# Swapping side chains on a minibinder for GvpU

The target is gas vesicle accessory protein GvpU from *Metabacillus fastidiosus*.

Target sequence: MKEIQQIDDGVLIKLLSLINEDELGIEIEVTLTVSGTHISGIIINPITYFDGALQSIQHIKDPTLQRILTNQFEKLKEEYIKEKEDSEDEEFAPNFIHLKDAVFYTAAGQMLHQNCPIWWRGKISSIDGFSLGCHI

Starting binder sequence: NDADEDMKRFIEEMAEYIENNGPSLAADEASRGDLAIVISFIRSLVQSVENEENKEILLALLRILEAYQ

Predicted complex (target, then binder):
Amino acid sequence: MKEIQQIDDGVLIKLLSLINEDELGIEIEVTLTVSGTHISGIIINPITYFDGALQSIQHIKDPTLQRILTNQFEKLKEEYIKEKEDSEDEEFAPNFIHLKDAVFYTAAGQMLHQNCPIWWRGKISSIDGFSLGCHI
Amino acid sequence: NDADEDMKRFIEEMAEYIENNGPSLAADEASRGDLAIVISFIRSLVQSVENEENKEILLALLRILEAYQ
């Protein structure tokens, strides 16, 4: 049972490790399958994700909402940086995939949240499958 | 574990905000704009939560927020 999941995670993990360590800003289009839905977007470096997400959160007008989200995403960014630093001499194995311009589709291919691409982050173990490129 | 406690704290703060501000979450264009941003980030966070209790509560919060859209 676990062997099949580990093989899938291993391929995606290697791809993400390349993107996460590449200072040239490699961006790759993907389509993910998560719980029967499809998510298309561009894989980005986690720091680029957190900075973009935090910048987007600054558009929130309500200062209480802005603070709540800022605090959580700053903690997530700090957690990533610490994990990366702690693995200095070892291959850093990412647990999450980070997307910009994410778009959700139903299983039937209907776009959800029309014209509202988002900064998306998800745990790799929750991904049922992935394809390179944009599906429709 | 620290990530679980951070998420639990986020959930508690968000739940308190909704309890205190529910009627005004979609009262005007500014509030609806804020709501859309919050919903998009919570949808992303749900995918990253491993703790089942936290995930269920965050999903419940998401459903409540979506009902105001």

All structures and binding effects here are computed rather than measured, and may be mistaken.

## Trial 1

The swaps are p.Phe10Leu, p.Asp34Asn and p.Glu50Val. Binder Phe10 rests on target Ile68, Leu69 and Gln72, binder Asp34 hydrogen-bonds to the target backbone at Lys61 and Asp62, and binder Glu50 forms a salt bridge with target Lys123.

Predicted outcome: a far less stable complex than with the starting design, which remains the incumbent. The variant cannot be placed reliably on the target, so there are no new contacts to explain the loss.

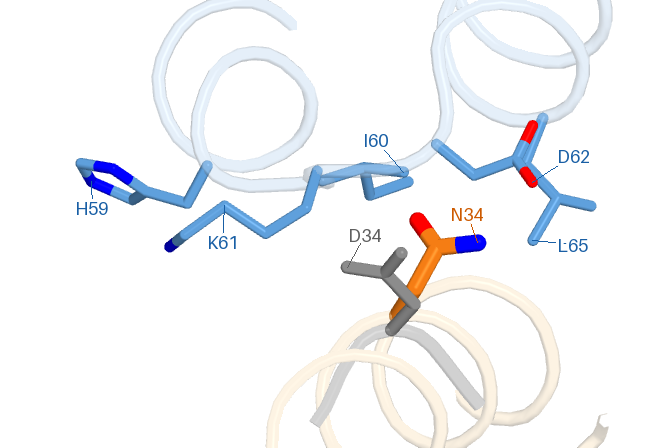
The p.Asp34Asn variant laid onto the earlier pose, with the old side chain gray, the new one orange, and target residues including Ile60, Lys61 and Asp62 blue. Here and below, any dashes link polar atoms that lie close in one sampled model; the text counts only contacts that most of the models share.

## Trial 2

This trial combines p.Phe10Ile, p.Met14Leu, p.Ser44Ala and p.Ser48Gly. Beside binder Phe10, Met14 covers target Leu65 and Ile68. Binder Ser44 meets target Trp120 and bonds to the Arg121 backbone, while binder Ser48 touches target Phe96.

Should the binder carry these swaps, its affinity is expected to fall. The isoleucine keeps only target Gln72, and the other replacements merely graze the surface. Trimming several side chains probably loosens the fit.

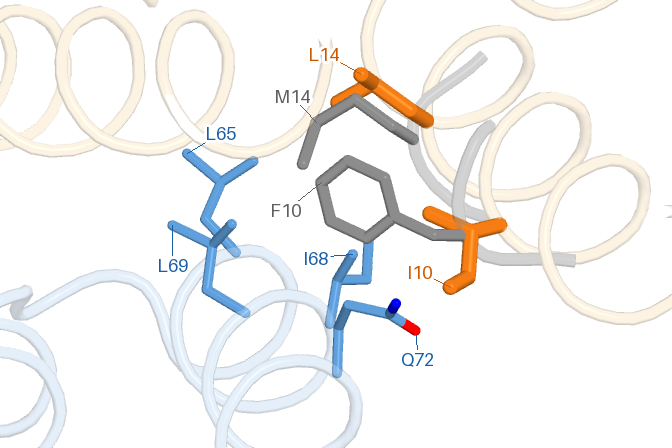
Swaps p.Phe10Ile and p.Met14Leu beside target Leu65, Ile68, Leu69 and Gln72.

## Trial 3

The binder's second helix receives p.Ser40Ala, p.Arg43Lys, p.Ser44Thr and p.Ser48Thr. Its Ser40 touches target Ile118, and its Arg43 hydrogen-bonds to target His113.

The predicted effect on the target: a probable wash, so the incumbent stays. The alanine only brushes target Ile118 and the lysine finds no steady partner, but the threonines lie against target Trp120, Arg121 and Phe96. Binder positions 44 and 48 seem to accept another small hydroxyl side chain, although gains and losses could be cancelling.

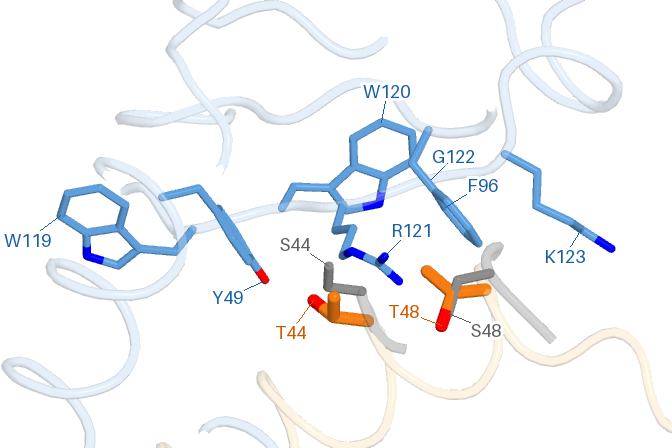
Swaps p.Ser44Thr and p.Ser48Thr near target Phe96, Trp120 and Arg121.

## Trial 4

Next come p.Glu13Arg, p.Ala30Arg and p.Ser48His. Binder Glu13 pairs with target Arg67, binder Ala30 skims target Lys61, and binder Ser48 sits on target Phe96.

Introduced into this binder, the set is a predicted setback. Binder Arg30 reaches target Lys61 and the histidine meets target Phe96 and Arg121, but the salt bridges to target Arg67 and Lys123 vanish. Adding positive charge near a positive patch plausibly costs more than the extra packing returns.

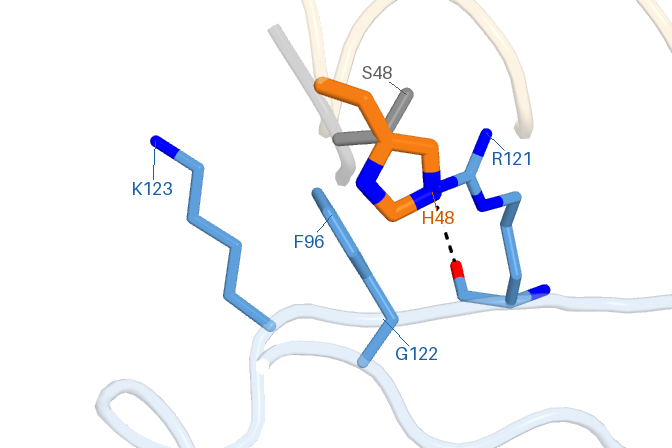
Swap p.Ser48His with target Phe96, Arg121 and Lys123.

## Trial 5

The swaps are p.Glu13Ser, p.Ser44Tyr, p.Leu45Trp and p.Gln47Leu. Binder Leu45 contacts target Phe73, while binder Ser44 and Gln47 share target Trp120.

Here the swaps sharply lower predicted binding. The tyrosine spreads over target Phe104, His113, Ile118 and Trp120, the tryptophan adds target Gln72, and the leucine adds target Phe104. However, the bridge to target Arg67 and the bond to the Arg121 backbone are gone. Broader contact apparently cannot replace these polar links, or the bulk may strain the fit.

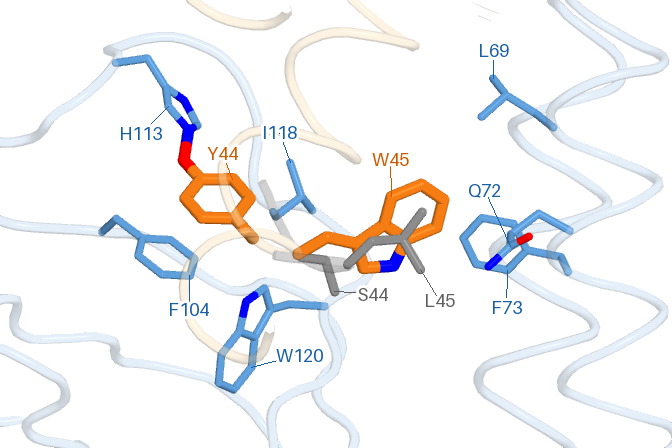
Swaps p.Ser44Tyr and p.Leu45Trp among target Phe73, Phe104, His113 and Trp120.

## Trial 6

This trial makes p.Asp34Asn, p.Val38Ile and p.Ser40Thr. Binder Asp34 holds the target loop from Ile60 to Asp62, binder Val38 touches target Leu65 and Leu69, and binder Ser40 meets target Ile118.

Computed outcome: a less stable complex. The threonine keeps its partner, but the asparagine and isoleucine touch only target Leu65. A carboxylate is a strong acceptor for backbone NH groups, which may be why the similarly shaped but neutral amide releases the loop.

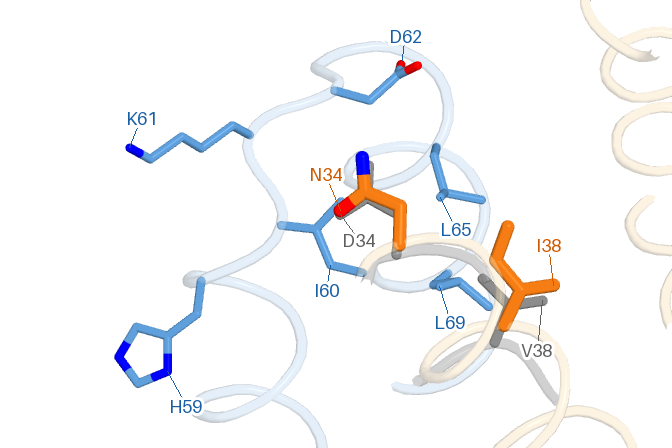
Swaps p.Asp34Asn and p.Val38Ile near target Lys61, Asp62, Leu65 and Leu69.

## Trial 7

The swaps are p.Ala3Arg, p.Phe10Tyr and p.Ile37Leu. Binder Ala3 grazes target Glu79, binder Phe10 covers target Ile68 and Leu69, and binder Ile37 lies against target His59 and Ile60.

Should the binder carry them, its modelled affinity drops steeply. The arginine gains a salt bridge to target Glu79, but the tyrosine trades its hydrophobic partners for target Asn71, keeping Gln72, and the leucine loses target His59. Contacts with target Phe96 and Lys123 also lapse. The added hydroxyl may suit the greasy patch poorly.

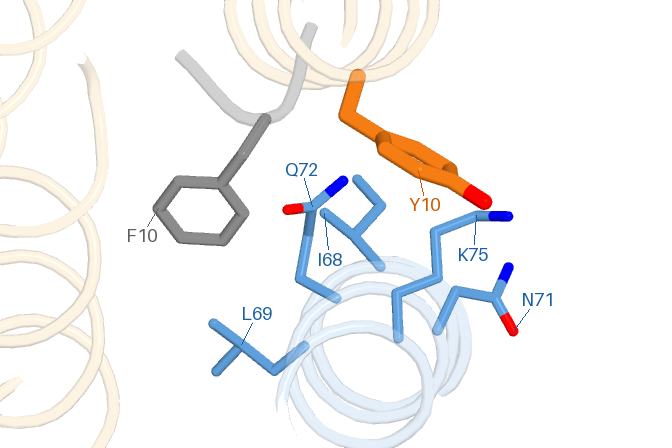
Swap p.Phe10Tyr beside target Ile68, Leu69, Asn71 and Gln72.

## Trial 8

Now come p.Lys8Arg, p.Glu19Arg, p.Pro23Ala and p.Phe41His. Of these binder sites, only Phe41 has steady contacts, nestling among target Ala53, Ser56, Ile57 and Phe73.

The computed effect on the target: probably a wash, and the swaps are not kept. The histidine retains most of the packing, adds target Leu69 and hydrogen-bonds to target Ser56. That bond may offset the ring's lower hydrophobicity.

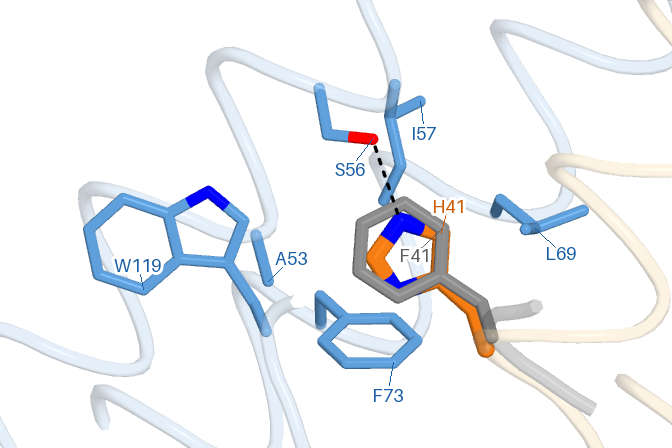
Swap p.Phe41His among target Ala53, Ser56, Ile57 and Phe73.

## Trial 9

The swaps are p.Gln47Ala, p.Lys55Glu and p.Glu56Arg. Binder Gln47 leans on target Trp120, while Lys55 and Glu56, in the binder's third helix, have no steady target partner.

Introduced together, they are a predicted improvement, and this variant becomes the incumbent. The alanine still touches target Trp120 and makes a backbone-to-backbone hydrogen bond with target Lys123, which the new glutamate just reaches. Binder Ser44 gains a bond to target Tyr49 and binder Asp6 a bridge to target Lys75, though binder Glu50 loses its bridge. The smaller residue may let the helix end settle closer, but no swap is tested alone.

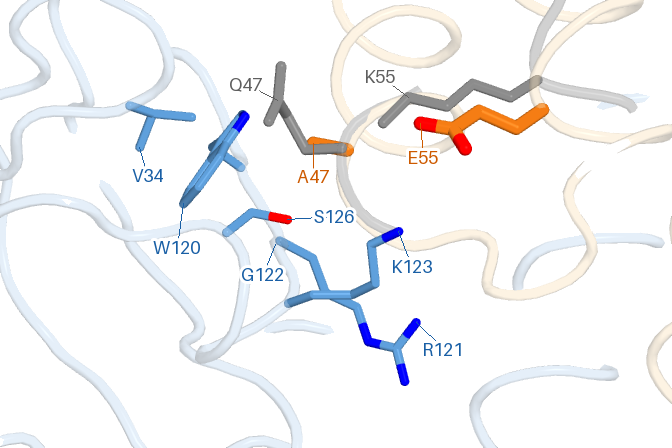
Swaps p.Gln47Ala and p.Lys55Glu near target Trp120 and Lys123.

## Trial 10

This trial applies p.Tyr17Val, p.Phe41Lys and p.Glu50Tyr. Binder Tyr17 bonds to target Asp62 and covers Thr64 and Leu65. Binder Phe41 occupies the pocket by target Phe73, and binder Glu50 now rests on target Phe96.

Here the swaps greatly lower computed binding. The binder shifts, the valine keeps only target Leu65, and bonds to target His113 and Arg121 break. The lysine does bond to target Ser56, but placing a charge in a largely hydrophobic pocket is probably costly.

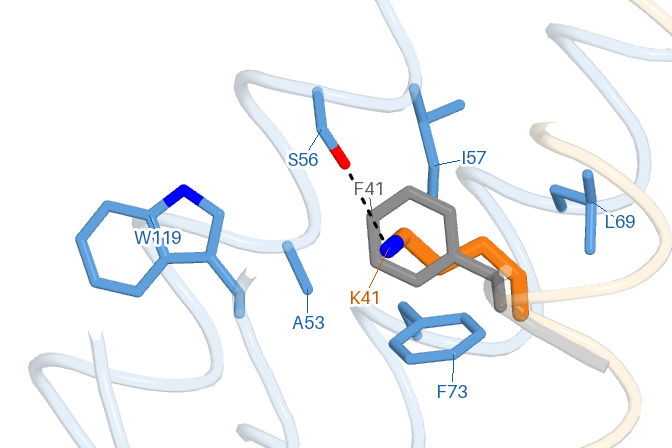
Swap p.Phe41Lys among target Ala53, Ser56, Ile57 and Phe73.

## Trial 11

The swaps are p.Asp6Arg, p.Met7Gln and p.Glu50Arg. The old residues respectively pair with target Lys75, brush target Gln72 and touch target Phe96.

Predicted outcome: the complex is destabilized. Binder Arg6 bridges to target Glu79 instead, the glutamine has no lasting contact, and binder Arg50 bonds to target Asn95. These reasonable-looking contacts do not explain the decline.

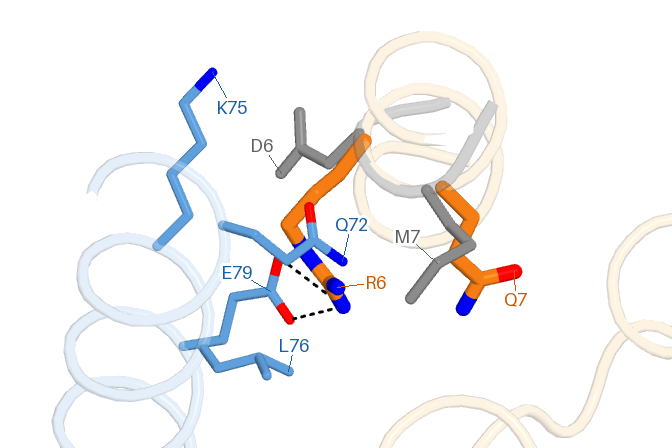
Swaps p.Asp6Arg and p.Met7Gln beside target Gln72, Lys75, Leu76 and Glu79.

## Trial 12

Next are p.Ile18Met, p.Phe41His, p.Val49Asn and p.Ile64Leu. Binder Phe41 sits in its pocket, binder Val49 bonds through its backbone to target Lys123, and neither isoleucine steadily touches the target.

Should the binder carry these swaps, its affinity is predicted to rise, and all four join the incumbent. The histidine again bonds to target Ser56, the asparagine keeps the backbone bond, and the new methionine skims target Leu65. Binder Met7 and Met14 gain packing, and binder Glu55 bridges to target Lys123. Since p.Phe41His belongs to a neutral set in trial 8, the gain probably depends on the accompanying or inherited swaps.

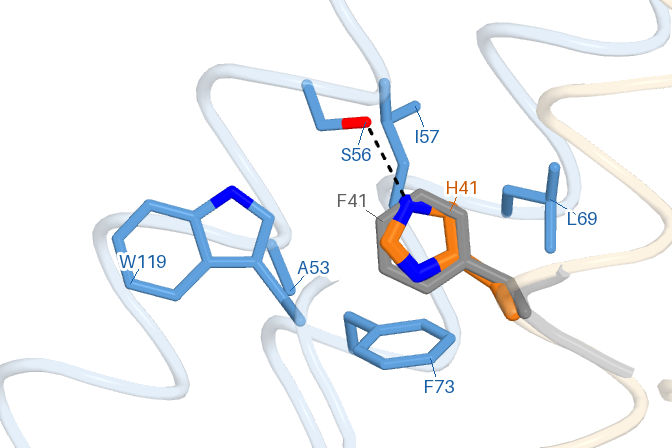
Swap p.Phe41His with target Ala53, Ser56, Ile57 and Phe73.

## Trial 13

The swaps are p.Met14Ala, p.Ile37Met and p.His41Tyr. Binder Met14 spans target Leu65, Ile68 and Leu69, binder Ile37 meets target His59 and Ile60, and binder His41 bonds to target Ser56.

Here predicted binding falls a long way. The tyrosine reproduces the histidine's contacts, but the alanine scarcely reaches target Ile68, the methionine misses target His59, and the bridge to target Lys123 disappears. Uncovering the hydrophobic patch is a likely contributor.

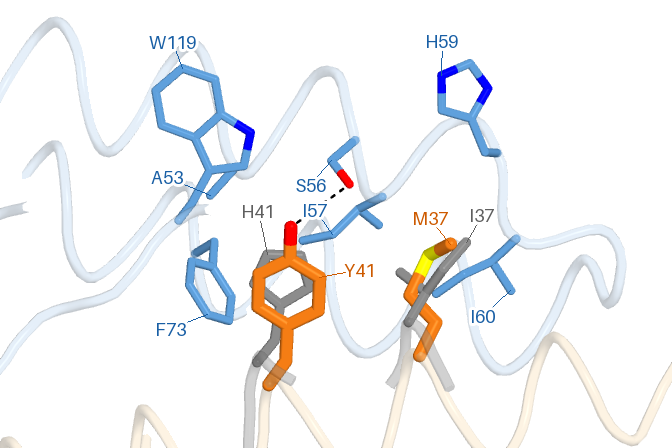
Swaps p.His41Tyr and p.Ile37Met near target Ser56, His59, Ile60 and Phe73.

## Trial 14

This trial makes p.Tyr17Phe, p.Ile37Thr and p.Glu50Asn. The old residues respectively bond to target Asp62, contact target His59 and Ile60, and lean on target Phe96.

Introduced into the incumbent, they are a modelled setback. The phenylalanine preserves the ring's packing without the hydrogen bond, the threonine loses target His59, and the asparagine makes only glancing contacts. Several small losses probably add up.

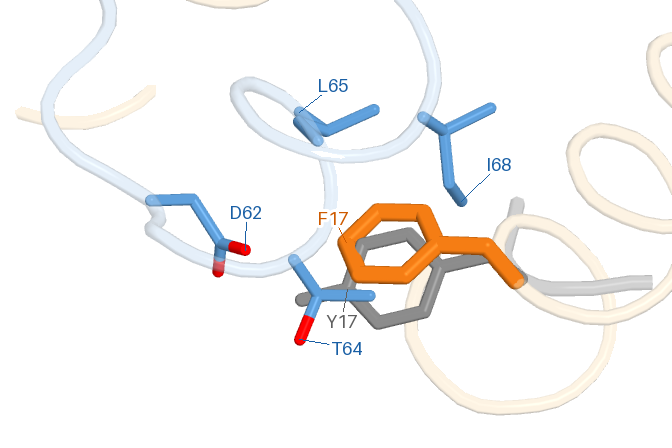
Swap p.Tyr17Phe beside target Asp62, Thr64 and Leu65.

## Trial 15

The swaps are p.Phe10Ser, p.Leu25Asn and p.Asp34Glu. Binder Phe10 covers target Ile68, Leu69 and Gln72, binder Leu25 grazes target Asp62 and Leu65, and binder Asp34 grips the target loop.

Here the swaps lower expected binding severely. The binder moves, with the serine touching only target Ile68 and the asparagine lacking a partner. The glutamate leaves the loop backbone to bond to target Ser56, suggesting that length matters as well as charge.

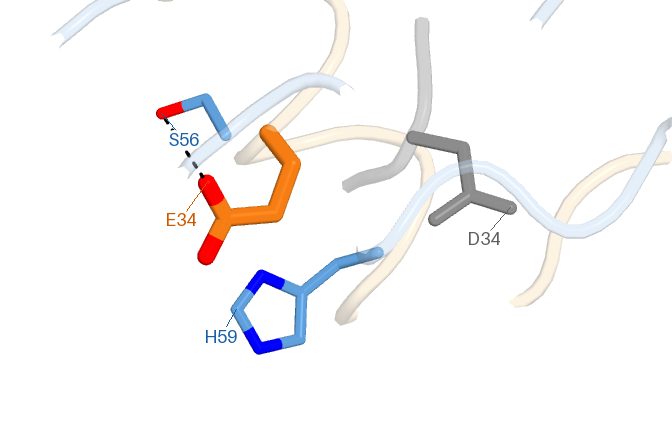
Swap p.Asp34Glu with target Ser56 and His59, the old binder laid onto the new pose.

## Trial 16

The swaps are p.Phe10Tyr, p.Ser48Arg and p.Glu50Asp. Binder Phe10 lies on its hydrophobic patch, binder Ser48 touches target Phe96 and Arg121, and binder Glu50 also meets target Phe96.

Predicted outcome: a much less stable complex. The tyrosine again abandons target Ile68 and Leu69, and the aspartate has no steady contact. The arginine bridges to target Glu79 but approaches target Arg121, and backbone bonds to target Arg121 and Lys123 are lost. Bulk and repulsion may pry this helix end away.

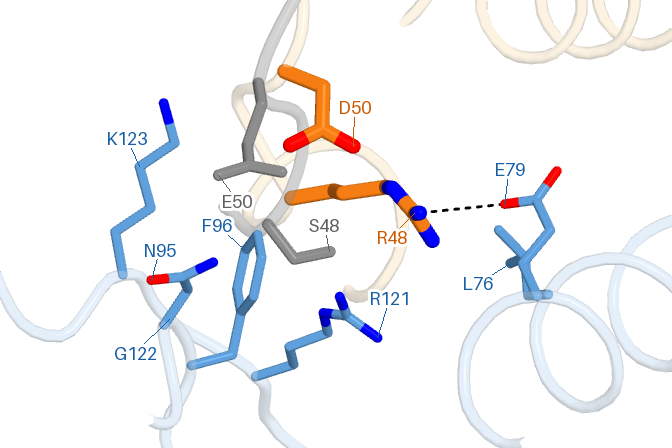
Swaps p.Ser48Arg and p.Glu50Asp near target Glu79, Phe96, Arg121 and Lys123.

## The resulting design

The best design is the incumbent from trial 12, predicted to bind far better than the start. It carries p.Ile18Met, p.Phe41His, p.Gln47Ala, p.Val49Asn, p.Lys55Glu, p.Glu56Arg and p.Ile64Leu.

Final binder sequence: NDADEDMKRFIEEMAEYMENNGPSLAADEASRGDLAIVISHIRSLVASNENEENERILLALLRLLEAYQ

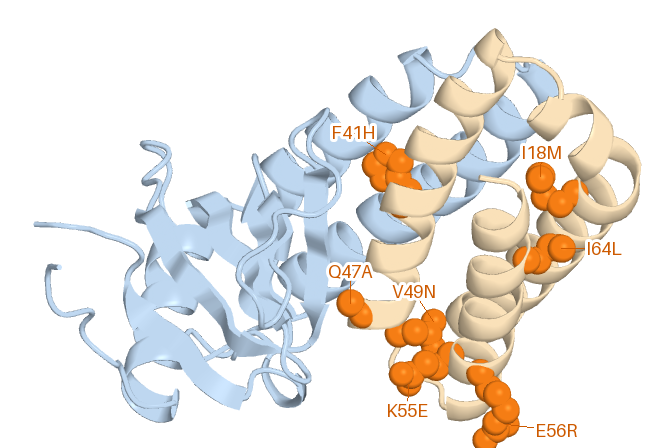
The whole final complex, with the target pale blue, the binder pale orange and side chains that differ from the start as orange spheres.

## What GvpU wants from a binder

Because the swaps come in groups, preferences at single positions are inferences. The predictions favor hydrophobic cover for target Leu65, Ile68 and Leu69 from binder Phe10, Met14 and Val38, with binder Ile37 against target His59 and Ile60. Around this core they favor specific polar partners: binder Asp34 for the target loop backbone, binder Tyr17 for target Asp62, and acidic binder residues 6, 13 and 55 for target Lys75, Arg67 and Lys123.

Binder position 41 suits a ring such as histidine or phenylalanine. Along the target strand from Trp120 to Lys123, small residues at binder positions 44, 47 and 48 appear to leave room for backbone hydrogen bonds.

The predictions disfavor sets that replace binder Phe10, Asp34 or Ile37 even conservatively, shorten Met14, put lysine at 41, or crowd 44 and 48 with large side chains. Extra contacts elsewhere are no assurance against such losses.